Interviewer: What are the sequences?

Designer: The target is an Nlp family transcriptional regulator from Rhodospirillales, possibly just one domain of it.

Interviewer: So we have this target: MALANQHPEDVKAAVRKTGITLTALGIRAGIPGATVRKCLYTPCPKGNRVVADYLGLDLFALWPEWYDRDGNRLSSRSRKTSAARSAGHRQKAAAA

And this starting antibody Fv: VH: EVQLQQSGPELVKPGASVKVSCKASGYTFTNYPLYWVKQNHGESLEWIAYIDTFNGDTFYNQKFQGKATVTLDKSSSTAFMHLNSLTSEDSAVYYCARIHGALNFWGQGTLVTVSA VL: QAVVTQESALTTSPGETVTLTCRSSTGAALDSYGVNWVQEKPDHLFSGLIGVLNYRAPGVPARFSGSLTGDKAVLTITGAQTEDEAIYFCALWDDKHLVFGGGTKLTVL

Computed backbone of the complex, before any changes:
């Protein structure tokens, strides 16, 4: 099955189930609430990392269309080249 | 290394009060809410309360309204739960926990024994 | 008010696959963002196993996996080991309320 990003409303609900809003998460992380909300729809590494860290998930777990397994931002060529390098590199480094 | 270190066991008489502490380390205390959980003699778990460590907002299980009061000291990264008017039914192990998202971190538990 | 039901006890053997279930009394389909699994080992040692998106917490052995089937959350232990003898709780979110199941005592003989 092709990997797909988590639906923005599902991510929003996941944050709200912990008792806070995306705006509140933004305030405590020092970023605008609008940035946290928009990062669910378009790649925004700062906002994406804030949300992922809060939920205790990897960027790849939430947004496999935007990030590789190492959390590096994907480009149009990354699936063919850097995904192979990142997978090999990450697997060996993460064996700890 | 997230750690939640709770205060030691309490042996108290009926009618007394107890204050359980939960000191957080290994993460930014105000970034994540904390939960208080009671483990009954039958090993069942009951959620007691939630506290937003950023702004101090609390939400209580109705069963524990008036019984439990949860507070914070942000400067020491410590949460507190005060239990009042103790009876033998309050004898239990009490936990603080960071139960949110994909990850759960639990304190070691605080045994409270209410004995005449 | 939702009641969360789990098997009270299960017995398995080393190397066997065992499944633990968790169900809300409402019968409603479960949301993968609303289910958590927690293990209690002897001496009140609680640790999270499976969280949001059936995500396995770092350090949890790969033999543990979570899944959802309609109104059931399922924890599967593929190739149970003697150290898996423990009590397993599921926790379900009902709005801001966290509701624990009664716990399943797993014995590995």
């Amino acid at each position: 099955m092709a990997l797909a990003n988590q639906h923005p409303e599902d991510v929003k609900a996941a944050v709200r189930k912990t008792g806070i809003t995306l705006t509140a998460l933004g305030i405590r992380a020092g970023i605008p609430g609008a940035t946290v909300r928009k990062c669910l729809y378009t790649p925004c590494p700062k906002g994406n990392r804030v949300v992922a860290d809060y939920l205790g998930l990897d960027l790849f777990a939430l947004w496999p269309e935007w990030y590789d397994r190492d959390g590096n931002r994907l480009s149009s060529r990354s699936r063919k080249t850097s995904a192979a390098r990142s997978a090999g590199h990450r697997q060996k480094a993460a064996a700890a | 290394e997230v750690q939640l270190q709770q205060s030691g066991p309490e042996l108290v008489k009926p009618g007394a009060s107890v204050k359980v502490s939960c000191k957080a380390s290994g993460y930014t205390f105000t970034n994540y809410p904390l939960y208080w959980v009671k483990q009954n003699h039958g090993e069942s778990l009951e959620w007691i309360a939630y506290i937003d460590t950023f702004n101090g907002d609390t939400f209580y299980n109705q069963k524990f309204q008036g019984k439990a009061t949860v507070t914070l000291d942000k400067s020491s990264s410590t949460a507190f739960m005060h239990l009042n008017s103790l009876t033998s039914e309050d004898s239990a192990v009490y936990y603080c926990a960071r139960i949110h998202g994909a990850l759960n971190f639990w304190g070691q538990g605080t045994l409270v024994t209410v004995s005449a | 008010q939702a009641v969360v039901t789990q098997e009270s006890a299960l017995t398995t053997s080393p190397g066997e696959t065992v499944t633990l279930t968790c169900r809300s009394s409402t019968g409603a389909a479960l949301d993968s963002y609303g289910v958590n699994w927690v293990q209690e080992k002897p001496d009140h040692l609680f640790s999270g196993l499976i969280g949001v998106l059936n995500y396995r917490a770092p350090g949890v052995p790969a033999r543990f996996s979570g899944s959802l089937t309609g109104d059931k959350a399922v924890l599967t232990i593929t190739g149970a080991q003697t150290e898996d003898e423990a009590i397993y709780f599921c926790a379900l979110w009902d709005d801001k309320h966290l509701v624990f199941g009664g716990g399943t005592k797993l014995t590995v003989l």

Where do they meet?

Designer: Mainly on two stretches of the target, D10 to G19 and D53 to L57, both running from helix into loop, with Q6, I27 and R28 at the edges. Numbering is sequential along each chain. All structures and binding changes here are computed predictions, with no measurement to confirm them.

Interviewer: How does light-chain L53V fare, in CDR-L2?

Designer: It ranks worse than the start. The leucine rests against target Q6 and L57, and the shorter, branched valine may not reach them. That is a guess, since the mutant yields no reliable structure.

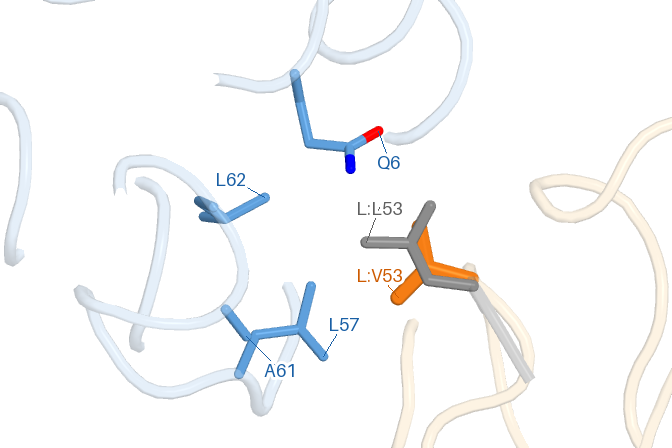
Light-chain L53V near target Q6 and L57, with the old side chain gray, the new one orange and target residues blue. Dashes in these pictures mark polar contacts in a single prediction; the text goes by what most predictions agree on, which may be fewer bonds.

Interviewer: And heavy-chain D52M, in CDR-H2?

Designer: This ranks worse too. The aspartate forms a salt bridge with target R28, which uncharged methionine cannot do. That loss is the likely cause, though the mutant's placement is too uncertain to inspect.

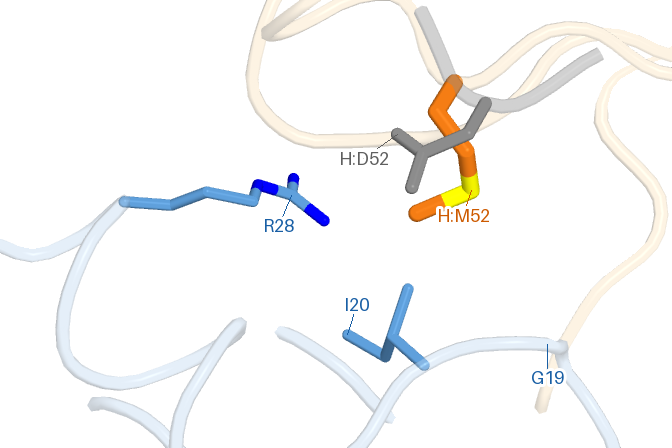
Heavy-chain D52M with target G19, I20 and R28.

Interviewer: What about light-chain W93L, in CDR-L3?

Designer: It ranks better and becomes the current lead. Tryptophan lies against target K17, while leucine touches T18 as well. K17 also gains a salt bridge from light-chain D94 and a backbone hydrogen bond from light-chain K96. The smaller side chain may let the loop settle around that lysine.

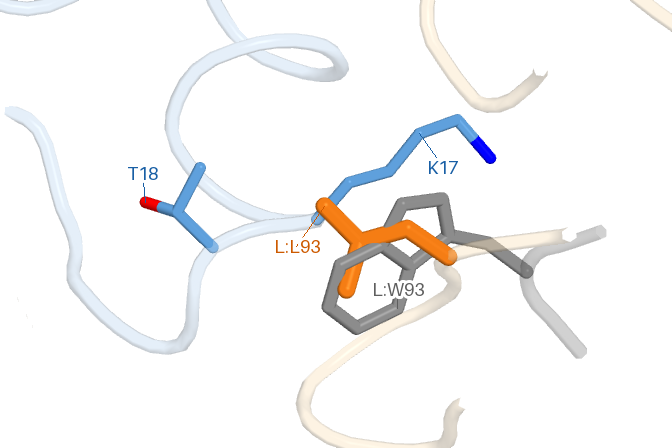
Light-chain W93L with target K17 and T18.

Interviewer: What does heavy-chain F54K do, in CDR-H2?

Designer: The mutant ranks worse, so the swap is dropped. Phenylalanine lies against target R28, whereas lysine only grazes it, and the antibody shifts. An aromatic face suits arginine's flat guanidinium group, and another positive charge is probably repelled.

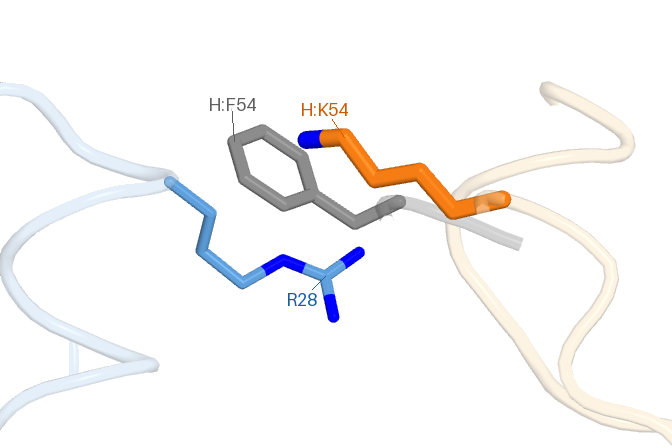
Heavy-chain F54K with target R28.

Interviewer: And light-chain D95E, in CDR-L3?

Designer: The ranking stays about level, so the lead is unchanged. Glutamate keeps the backbone hydrogen bond to target K17 and reaches R16 for a salt bridge. But the antibody moves, and light-chain Y33 loses its contacts with target Q6 and K17, perhaps cancelling the gain.

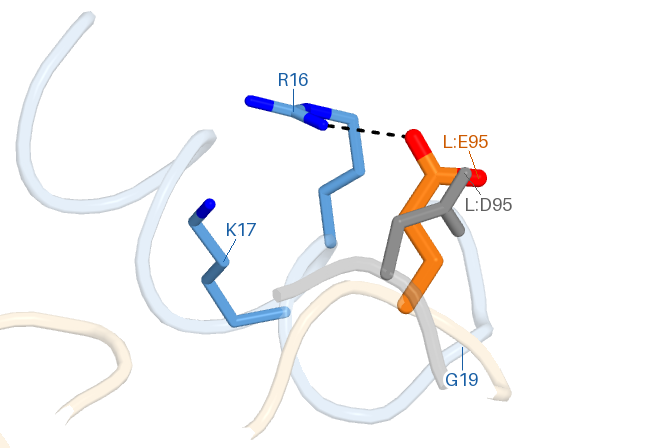
Light-chain D95E with target R16, K17 and G19.

Interviewer: How about light-chain Y33M, in CDR-L1?

Designer: That ranks better and joins W93L in the current lead. Tyrosine hydrogen-bonds to target Q6 and touches D10, A14 and K17. Methionine lies along D10, A13 and A14, and the antibody repositions, bringing light-chain L53 onto target D10 and A14. A flexible, nonpolar side chain seems to suit a helix face lined with small alanines.

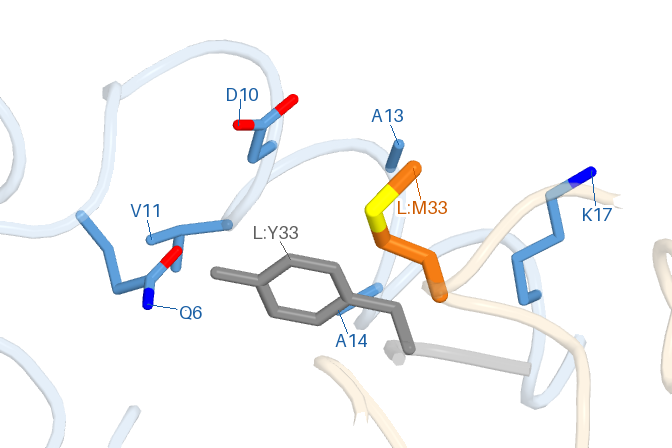
Light-chain Y33M with target Q6, D10, A13, A14 and K17.

Interviewer: What happens with heavy-chain D52T?

Designer: It ranks worse than the current lead. The salt bridge to target R28 disappears, threonine scarcely reaches the arginine, and the antibody shifts. Since neither methionine nor a small polar residue replaces aspartate well, the negative charge probably matters.

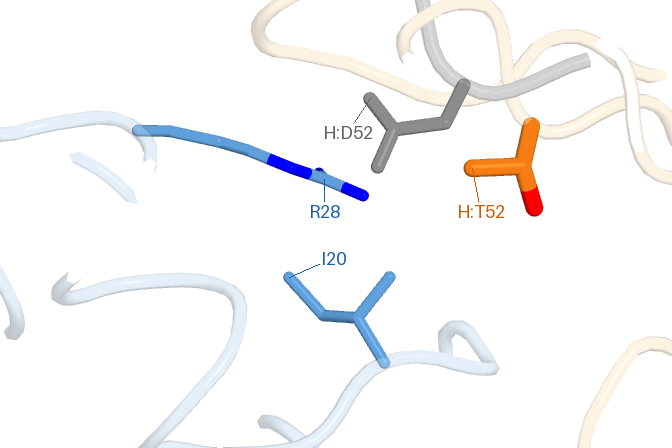
Heavy-chain D52T with target I20 and R28.

Interviewer: And light-chain K96R, in CDR-L3?

Designer: There is little change in rank, and lysine stays. It hydrogen-bonds to the backbone of target G19 but sits near the similarly charged R16. Arginine rests against G19 and makes a backbone hydrogen bond with target K17. Apparently one set of contacts serves as well as the other.

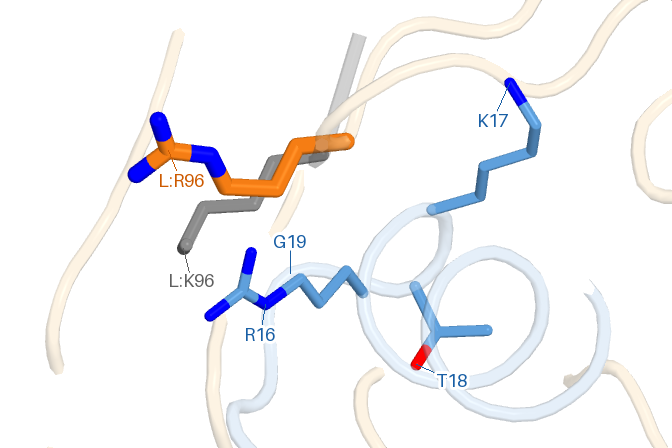
Light-chain K96R with target R16, K17 and G19.

Interviewer: What about light-chain G34Y, in CDR-L1?

Designer: It ranks worse and is set aside. Glycine hardly meets target K17, while tyrosine presses against K17 and T18. However, the antibody moves, heavy-chain I99 leaves T18, and heavy-chain H100 trades its hydrogen bonds to the target's D53 and G56 backbone for one to Y54. The ring may be too bulky here.

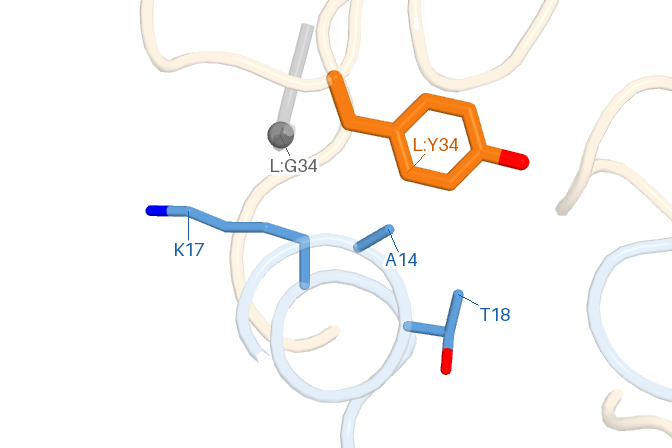
Light-chain G34Y with target A14, K17 and T18.

Interviewer: And heavy-chain Y50I, in CDR-H2?

Designer: The result ranks worse, so tyrosine remains. It hydrogen-bonds to the backbone of target T18 and covers G19, whereas isoleucine only brushes T18. Glycine leaves the backbone exposed, which probably rewards a long, flat side chain with a hydroxyl at its tip.

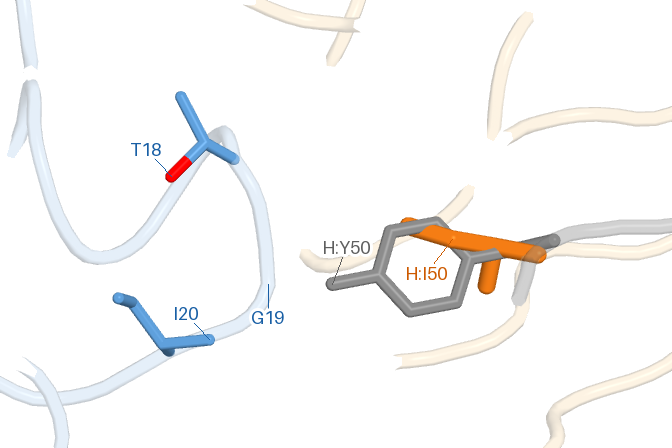
Heavy-chain Y50I with target T18, G19 and I20.

Interviewer: How does light-chain L53Q do?

Designer: It ranks far worse. In the current lead, leucine touches target Q6, D10 and A14. Glutamine keeps A14 but turns to hydrogen-bond with K17, and the antibody shifts, costing heavy-chain Y50 its bond to target T18. The new polar contact seems a poor trade for leucine's fit.

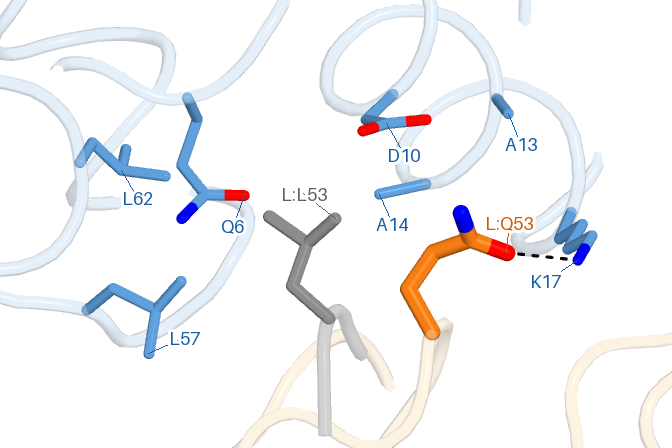
Light-chain L53Q with target Q6, D10, A14 and K17.

Interviewer: And light-chain L53D?

Designer: Again the mutant ranks far worse, and the lead holds. No dependable structure emerges, but aspartate would put a negative charge where leucine meets target D10. Taken with valine and glutamine, this suggests the position needs both leucine's shape and its nonpolar character.

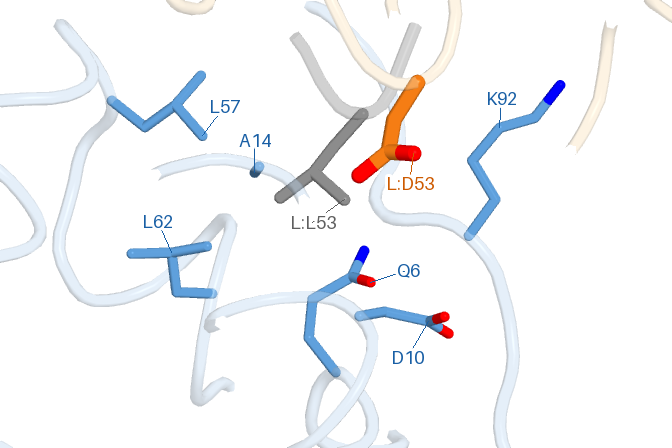
Light-chain L53D with target Q6, D10 and A14.

Interviewer: What about heavy-chain H100Q, in CDR-H3?

Designer: This ranks better and is carried into the current lead. Histidine hydrogen-bonds to the backbone of target D53 and G56. Glutamine keeps the D53 bond and still touches G56. Heavy-chain F54 gains contact with target I27, but light-chain D31 loses its salt bridge to K17, and light-chain M33 loses some packing. These contacts do not clearly explain the improvement.

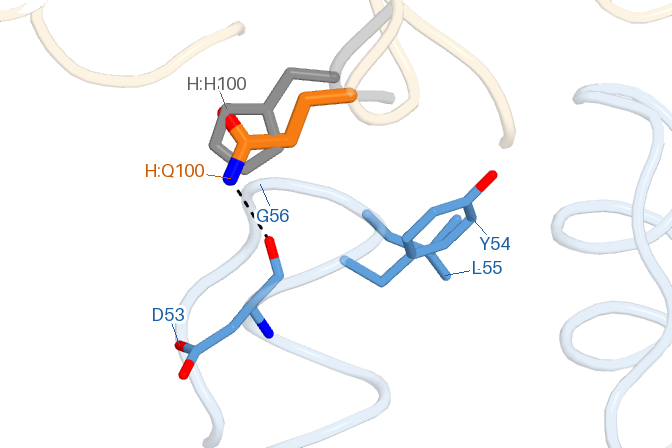
Heavy-chain H100Q with target D53, Y54 and G56.

Interviewer: And heavy-chain L103N, in the same loop?

Designer: It ranks better, so the current lead takes this swap too. Leucine has no consistent target contact at this stage, while asparagine hydrogen-bonds to the backbone of target Y54. Heavy-chain Q100 moves from target D53 and G56 onto T18 and Y54, and heavy-chain A102 gains a backbone hydrogen bond with target L55. The small amide plausibly anchors the loop at the helix end.

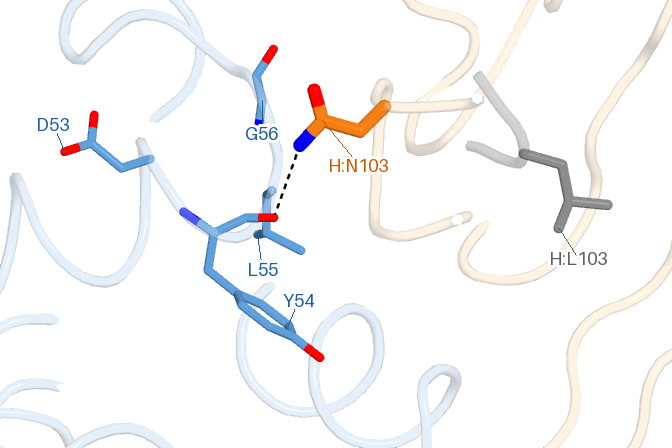
Heavy-chain L103N with target D53 to G56, the old binder overlaid on the new complex.

Interviewer: What does light-chain D95E do in this background?

Designer: It ranks about the same once more and is not kept. Both residues make the backbone hydrogen bond to target K17, and this time no R16 salt bridge appears. A backbone contact would be expected to care little about side-chain length.

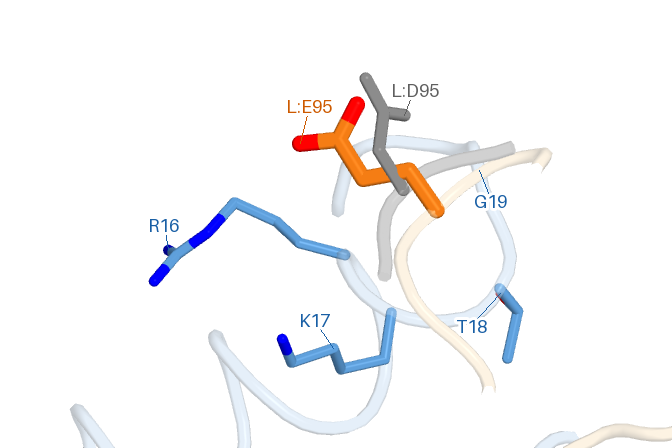
Light-chain D95E with target R16, K17 and T18.

Interviewer: And heavy-chain N103H?

Designer: Histidine ranks worse, so asparagine stays. The hydrogen bond to target Y54 gives way to simple contact with G56. Neither leucine nor histidine makes that bond, which suggests asparagine's length and geometry are what count.

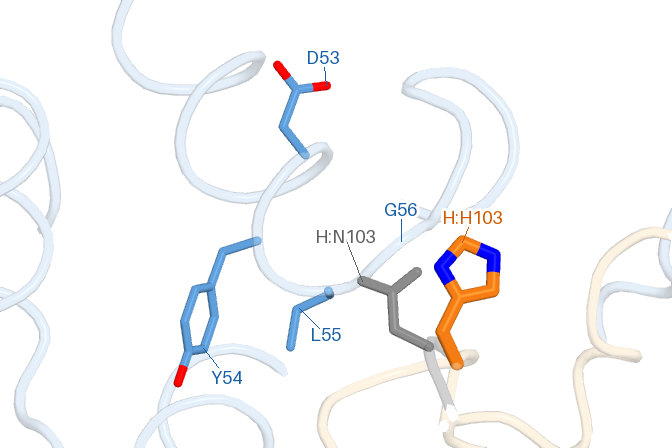
Heavy-chain N103H with target Y54 and G56.

Interviewer: Which design is best overall?

Designer: The one combining light-chain Y33M/W93L with heavy-chain H100Q/L103N. It ranks far better than the start, and its interface is predicted with confidence.

Its sequence is: VH: EVQLQQSGPELVKPGASVKVSCKASGYTFTNYPLYWVKQNHGESLEWIAYIDTFNGDTFYNQKFQGKATVTLDKSSSTAFMHLNSLTSEDSAVYYCARIQGANNFWGQGTLVTVSA VL: QAVVTQESALTTSPGETVTLTCRSSTGAALDSMGVNWVQEKPDHLFSGLIGVLNYRAPGVPARFSGSLTGDKAVLTITGAQTEDEAIYFCALLDDKHLVFGGGTKLTVL

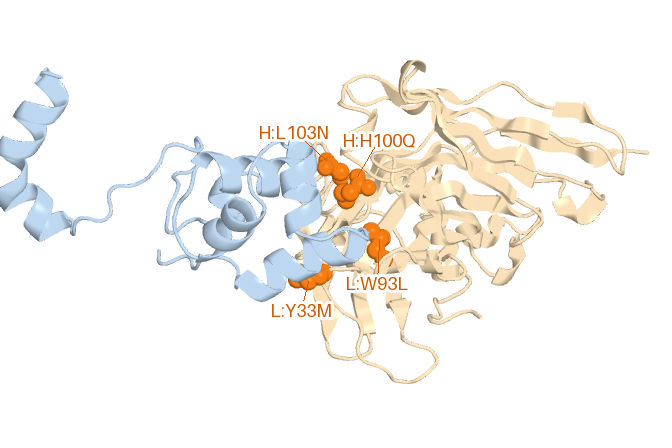
The whole final complex, with the target pale blue, the binder pale orange and the changed side chains as orange spheres.

Interviewer: So what does this target want from a binder?

Designer: Around target K17, the predictions favor acidic partners, light-chain D31 and D94, both salt-bridged in the final design, with leucine preferred to tryptophan at light-chain 93. Nearby they favor nonpolar side chains: light-chain M33 along the target's D10 to A14 helix face, and light-chain L53 against Q6.

Target R28 is best served by an acid and an aromatic ring, heavy-chain D52 and F54. Exposed target backbone suits well-placed hydrogen bonds, from heavy-chain Y50 to T18 and G19, heavy-chain N103 to Y54, and the heavy-chain A102 backbone to L55. Heavy-chain Q100 sits against target T18 and Y54.

The predictions disfavor removing the acid or adding a positive charge beside target R28, shortening light-chain L53 or making it polar, and putting a large ring at light-chain 34. Light-chain 95 and 96 tolerate the conservative swaps tried, but gain nothing from them.